Engineer: The target is an ASCH domain-containing protein from Sphingomonadales, possibly just one domain of it: MADRLLAFVLGGSKRATCWSVADGQQTQLGKKMVVLDGFGKPRAVVETVELEQRRFCDVDWQFALDEGEGDRALEDWRRGHQNYFARNGGFDPEMMLWCERFRLVEVIGD

The starting design is a 79-residue minibinder: GFNDPDKIKSAKLRFEERDGEPVVVIRLTSDEETEDYVYPASEFLKFLASKGPAMFDRLEDGSLEIPYNPRIILEFINR

Folding the sequences together gives this model.
């Protein structure tokens, strides 16, 4: 699971992420964070380049594409995320999400 | 042990290899105590993946920190 996230980031297809505002602000513009492999080793450094709040129902297709999770349409993104939020704290189509875009700034070797 | 997330001042993670096995050491600190919990790294990372993106702060001492409040760490420990 962690190796798939890492591969999407390293390949450039995943450059966005989101989470419930209820879970708190996890980053800020310019903050660098690490992505781990399946053994817990840092393999990528990413930097937050956009951060905004949007309602779930206001997330657009370009953001869903940038999340890079293989969705073929906005409705696929919505269905998957609705199921995710319903299992993790509750779902409301007007719930507020932190929506982040990030860029890959470093690849870490052994 | 720790059961009140509001009392946790720090939740630091260190990924190590012990006897050839990848582990995570979770260090919880309150005003009164510090306690280490050790789990297989794959088990912890699988749990985090079910909760959302797994991007981490890298601290100057080489440890990692989750930007969430420590409630998710306690959920894993007490599962």
């Amino acid at each position: 699971m962690a190796d798939r996230l890492l591969a999407f980031v390293l390949g450039g297809s995943k450059r966005a992420t989101c989470w419930s505002v209820a879970d708190g602000q996890q980053t800020q513009l310019g903050k660098k964070m690490v992505v781990l492999d399946g053994f817990g080793k840092p393999r990528a450094v990413v930097e937050t380049v956009e951060l905004e709040q949007r309602r779930f129902c206001d997330v657009d297709w370009q953001f869903a594409l940038d999340e890079g999770e293989g969705d073929r349409a906005l409705e696929d993104w919505r269905r998957g995320h609705q199921n995710y939020f319903a299992r993790n704290g509750g779902f409301d189509p007007e719930m507020m999400l932190w929506c982040e875009r990030f860029r890959l700034v470093e690849v870490i070797g052994d | 042990g720790f059961n009140d997330p509001d009392k946790i001042k720090s939740a630091k993670l260190r990924f190590e290899e012990r006897d050839g096995e990848p582990v995570v050491v979770i260090r919880l600190t309150s005003d009164e105590e510090t306690e280490d919990y050790v789990y297989p790294a794959s088990e912890f990372l699988k749990f985090l993946a079910s909760k959302g993106p797994a991007m981490f702060d890298r601290l100057e001492d080489g440890s990692l920190e989750i930007p969430y409040n420590p409630r998710i760490i306690l959920e894993f420990i007490n599962r």

How does it sit?

Analyst: Binder F56, in strand 4, pairs backbones with target V34 and packs on target L36. Nearby, binder D57 forms a salt bridge with target K31, and binder M55 rests on target M33 and F102. The binder's helix 1 meets the target's G38 and F39 loop and reaches target Y84. All structures and outcomes here are model predictions, untested by experiment.

Engineer: Take binder F56, with its V34 pairing and L36 packing. Is F56T predicted to stick better?

Analyst: No, predicted binding is far worse, with no reliable pose. Threonine suits strands, but is probably too small to replace the ring against target L36.

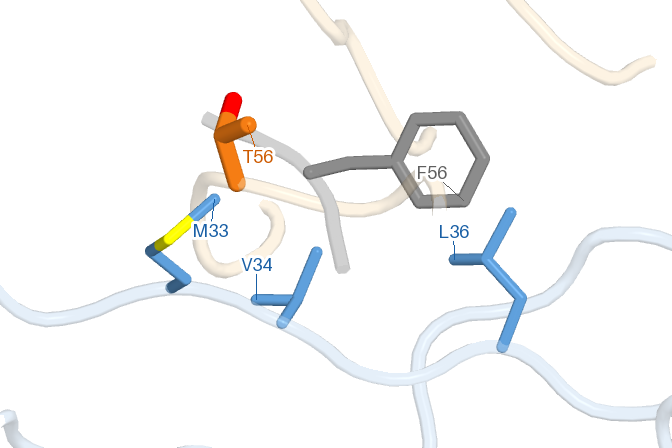
F56T overlaid on the earlier pose near target M33, V34 and L36, with the old side chain gray, the new one orange and target residues blue. Throughout, dashed lines are the polar contacts of just the one model drawn; only those that persist from model to model count as bonds in the text.

Engineer: Binder F2, in a loop, and K46, in helix 1, make no steady target contact. Does F2I+K46D outperform the starting design in the model?

Analyst: Yes, and it becomes the best design so far. I2 stays off the target, D46 grazes target M1, and binder M55 gains packing on target V46. An acid may suit the target's amino terminus better than lysine, but neither mutation can be credited alone.

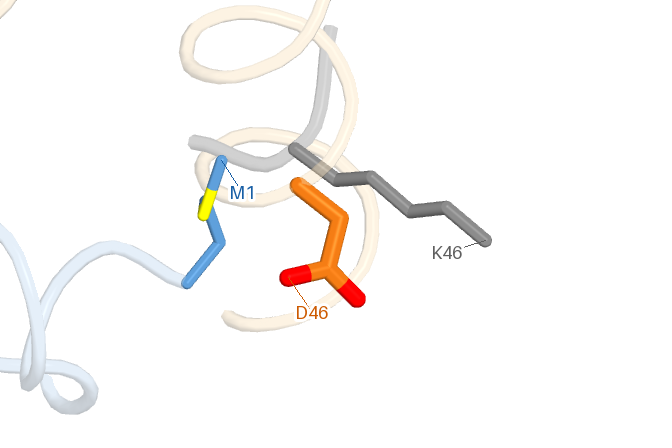
K46D beside target M1.

Engineer: Binder A54, in a loop, brushes target L5, V34 and V35. Should A54R go into affinity maturation?

Analyst: It's optional, since predicted binding is about the same, and alanine stays. Arginine only grazes L5, perhaps because its charged tip gains little among nonpolar neighbours.

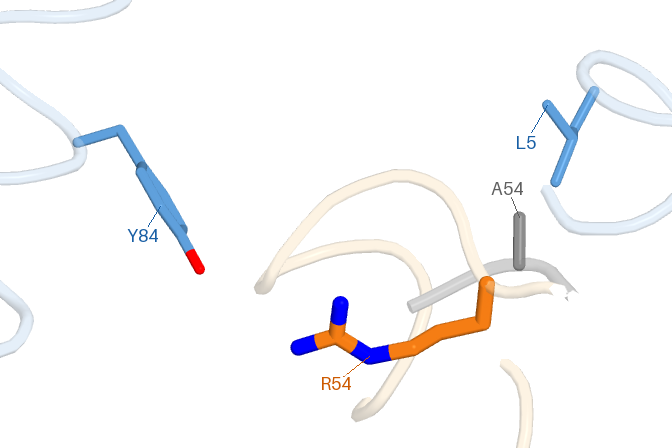
A54R with target L5 and Y84.

Engineer: Binder Y68, in a loop, packs on target Q26. Is Y68F a predicted stronger binder, weaker binder, or no change?

Analyst: Weaker, so it is dropped. Phenylalanine holds no steady target contact. A ring without its hydroxyl may be poorly suited to this polar spot.

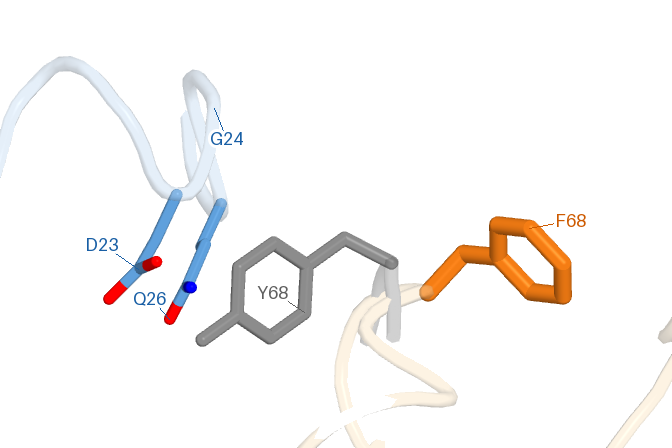
Y68F near target D23, G24 and Q26.

Engineer: I only have budget for predicted improvements. Does F56Y qualify, at the binder residue that pairs with target V34 and packs on L36?

Analyst: It doesn't; modelled binding is flat, so phenylalanine stays. Tyrosine keeps both interactions, and binder L45 picks up target F39. The similar ring apparently does the same job.

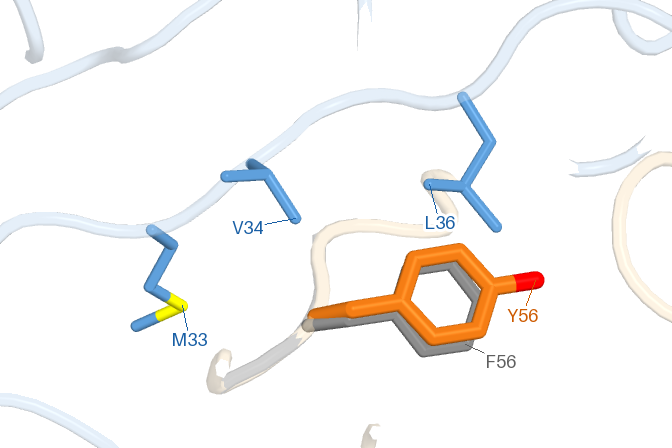
F56Y with target M33, V34 and L36.

Engineer: Binder G52, in a loop, now lightly touches target Y84. Is G52A expected to bind worse?

Analyst: Yes, worse, and glycine stays. Alanine still brushes Y84, but binder M55 loses target V46. The loop may need a backbone shape that glycine adopts more easily.

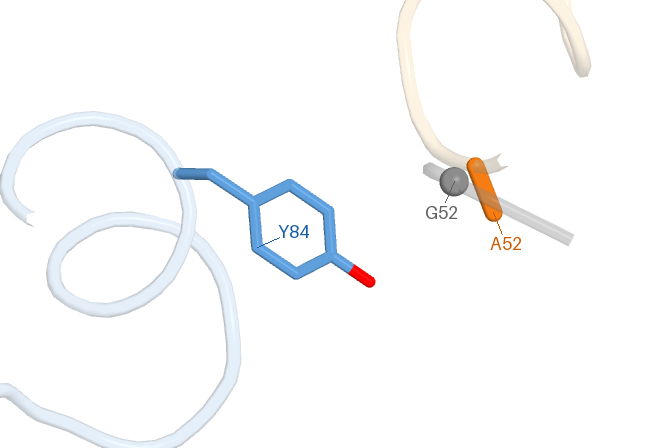
G52A beside target Y84.

Engineer: Binder L45, in helix 1, packs on target G38. Does L45Y improve predicted binding?

Analyst: No, it makes it far worse and is discarded. The model finds no dependable pose. A bulky, rigid ring probably cannot fit where the helix lies against the target loop.

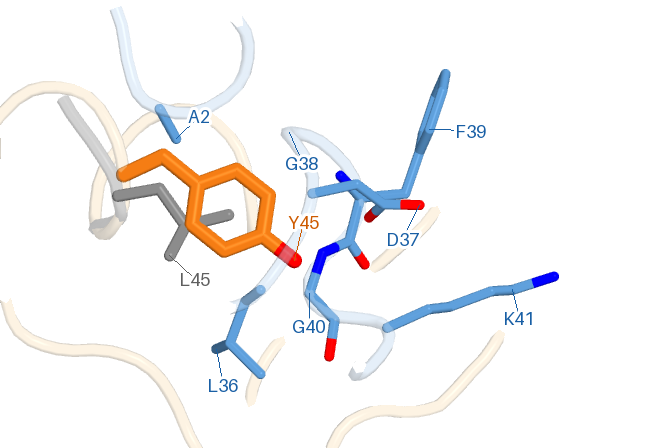
L45Y overlaid on the earlier pose, with target A2 and L36 through K41.

Engineer: Binder R58, in strand 4, rests on target V34. Does R58Y beat the best design so far?

Analyst: No, it is predicted to underperform, so arginine stays. Tyrosine packs on target K32, M33 and V45 and pairs backbones with K32, but the pose shifts. Binder K51 trades its hydrogen bond to target Y84 for packing, and binder P53 reaches target K14. Binder L64 loses target L36, and binder P67 loses target M33. Those losses likely outweigh the gains.

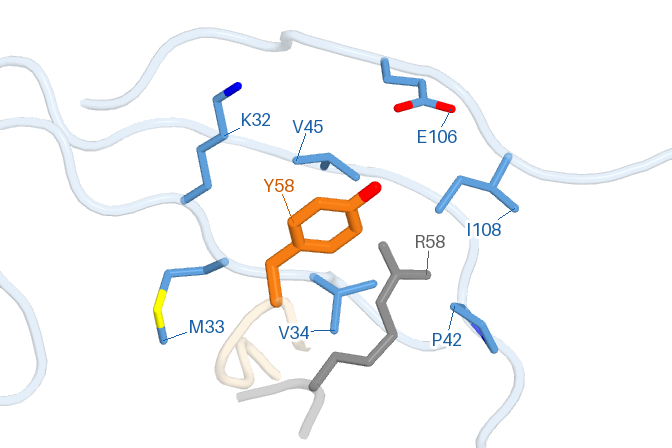
R58Y among target K32, M33, V34, P42, V45, E106 and I108.

Engineer: Should F56W be taken forward, replacing the binder phenylalanine that pairs with target V34 and covers L36?

Analyst: No, it seems to undermine predicted binding severely, leaving no trustworthy pose. Given threonine and tyrosine, the site appears to want a single six-membered ring, with tryptophan too large.

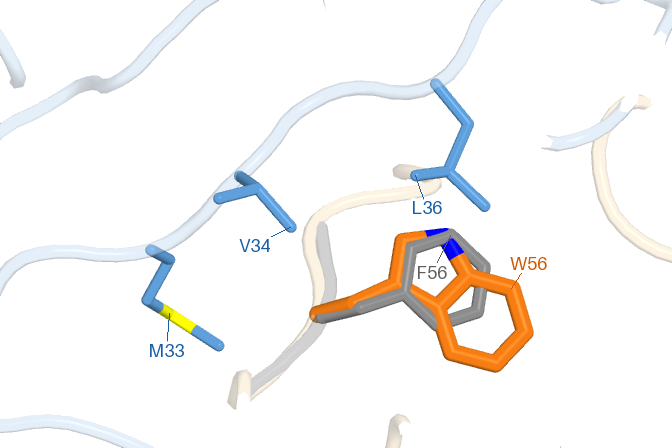
F56W with target M33, V34 and L36.

Engineer: Binder D57, in strand 4, has the salt bridge to target K31. Where does the model put D57E: stronger, weaker or unchanged?

Analyst: About unchanged, so aspartate stays. Glutamate keeps the bridge and adds packing on K31. Charge probably matters more here than length.

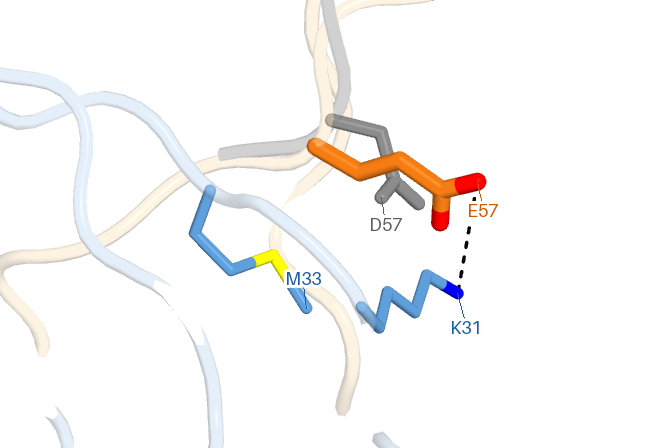
D57E near target K31 and M33.

Engineer: Binder A41, in helix 1, just brushes target F39. Does A41N earn a place in my budget?

Analyst: It doesn't; predicted binding goes down. Asparagine hydrogen-bonds to the F39 backbone, but that may not repay the cost of shedding water and its poorer fit to a helix.

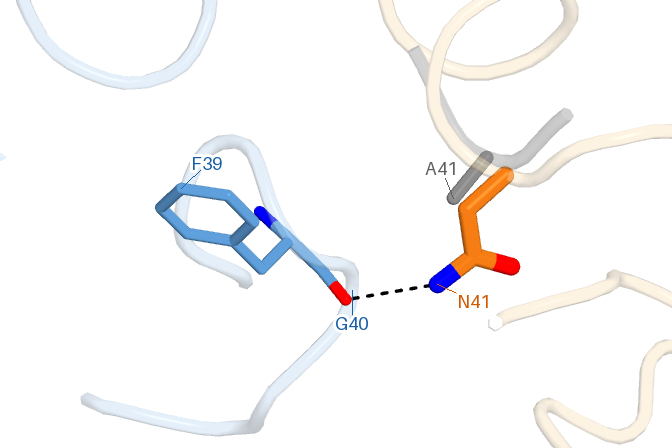
A41N near target F39 and G40.

Engineer: In the binder's loops, G52 grazes target Y84 and Y68 packs on target Q26. Is G52Y+Y68R predicted to bind worse?

Analyst: Yes, far worse, with no credible pose, so both are dropped. The alanine result makes position 52 a suspect, but the two effects cannot be separated.

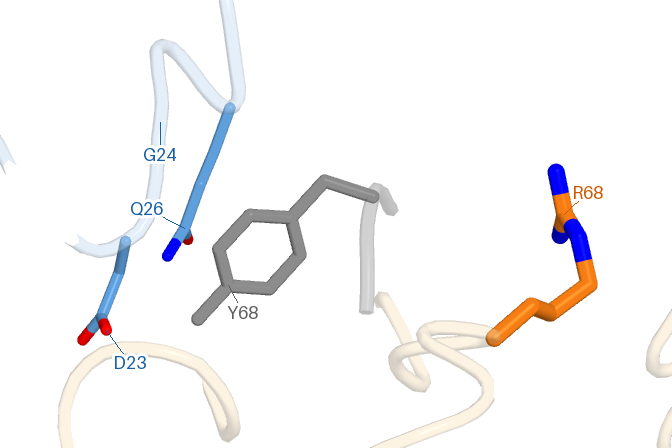
Y68R overlaid on the earlier pose near target D23, G24 and Q26.

Engineer: Binder L64, in strand 5, packs on target L36. Would L64Y stick better in the model?

Analyst: Yes, it improves predicted binding and is now the best design so far. Tyrosine covers both V34 and L36, plausibly burying more of that nonpolar strand. Binder D46 also packs on target M1 and hydrogen-bonds to the target A2 backbone, while binder P53 packs on target T17.

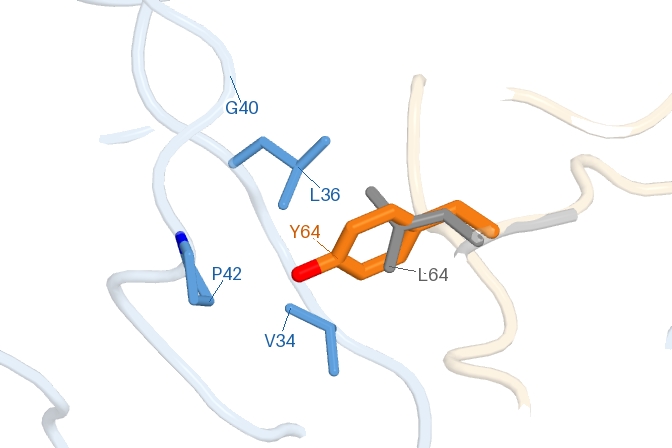
L64Y with target V34, L36, G40 and P42.

Engineer: Binder L45 still sits on target G38. Does L45M outperform the best design so far?

Analyst: No, they are predicted to perform alike, and leucine stays. Methionine reaches target L36 and G40 as well as G38, and binder A41 packs on target F39, but binder D46 loses its hold on target M1 and A2. A flexible chain seems to fit where tyrosine did not, with gains and losses cancelling.

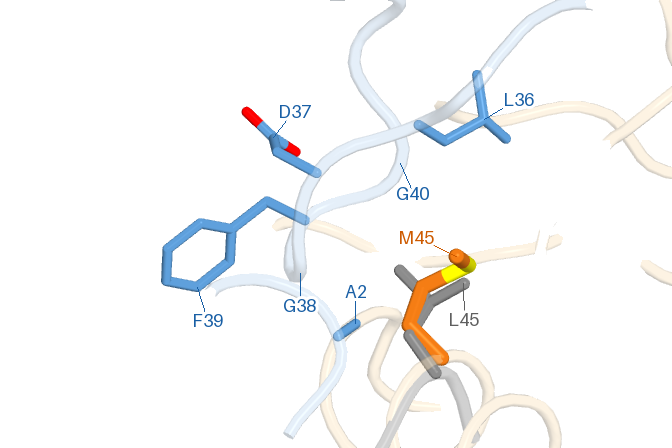
L45M with target A2 and L36 through G40.

Engineer: Binder A54 now only skims target V34. Should A54F go into affinity maturation?

Analyst: Yes, it seems to boost predicted binding, making it the best design so far. The ring packs on target L5, K14, T17, V35 and F102, apparently filling a largely nonpolar pocket that arginine could not use. Binder P53 gives up T17, while binder A41 packs on target F39 and binder S42 forms a backbone hydrogen bond with target G38.

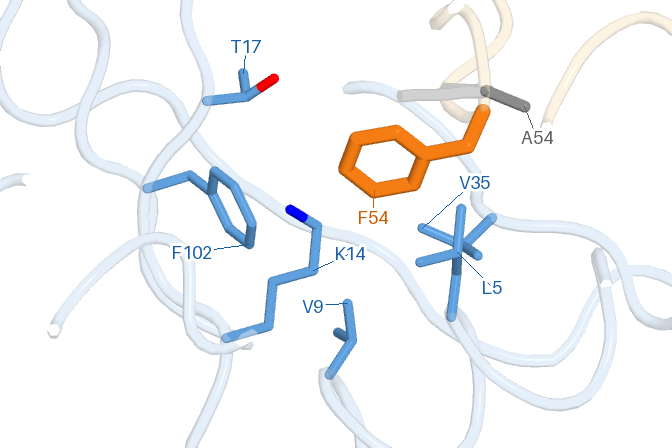
A54F among target L5, V9, K14, T17, V35 and F102.

Engineer: Binder Y68 still leans on target Q26. Which predicted bin does Y68A fall in: stronger, weaker or no change?

Analyst: Stronger, so it is kept. Alanine only grazes Q26, and the contacts don't explain the gain. Phenylalanine fared worse in an earlier design, yet a ring here appears dispensable.

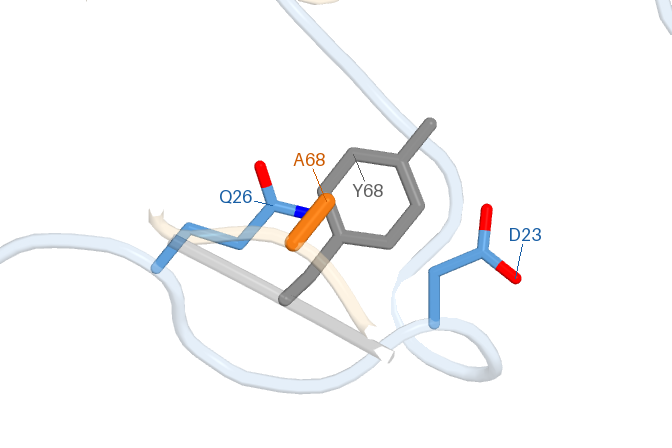
Y68A near target D23 and Q26.

Engineer: Which design is best overall?

Analyst: The one carrying F2I+K46D+A54F+L64Y+Y68A. It has a confidently modelled interface and is predicted to bind far better than the start: GINDPDKIKSAKLRFEERDGEPVVVIRLTSDEETEDYVYPASEFLDFLASKGPFMFDRLEDGSYEIPANPRIILEFINR

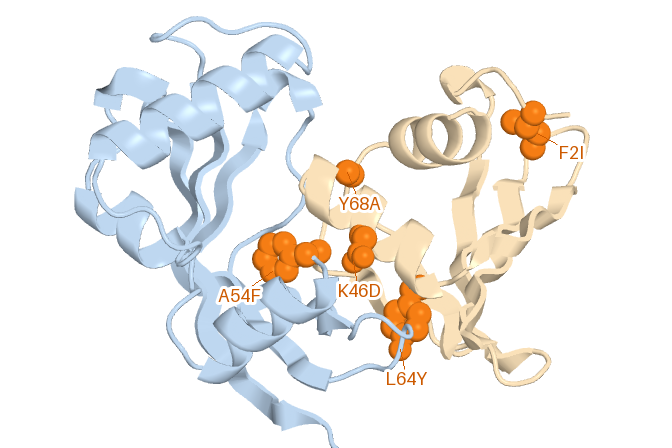
The final complex, with the target pale blue, the binder pale orange and side chains that differ from the start as orange spheres.

Engineer: What does this target want from a binder?

Analyst: The predictions favor a strand paired with target V34, carrying phenylalanine or tyrosine at binder 56 against target L36. Around it they favor tyrosine at 64 over target V34 and L36, phenylalanine at 54 in the pocket by target L5 and F102, and an acid at 57 for target K31. Binder M55 adds nonpolar packing, and R58 rests on target V34.

Elsewhere in the binder, they favor glycine at 52, alanine at 41 and 68, and leucine or methionine at 45. Aspartate at 46 meets the target's amino terminus, though it was never tried alone. They disfavor threonine or tryptophan at 56, tyrosine at 45 or 58, asparagine at 41, alanine at 52 and phenylalanine at 68. Added contacts seem to help only when the surrounding fit survives.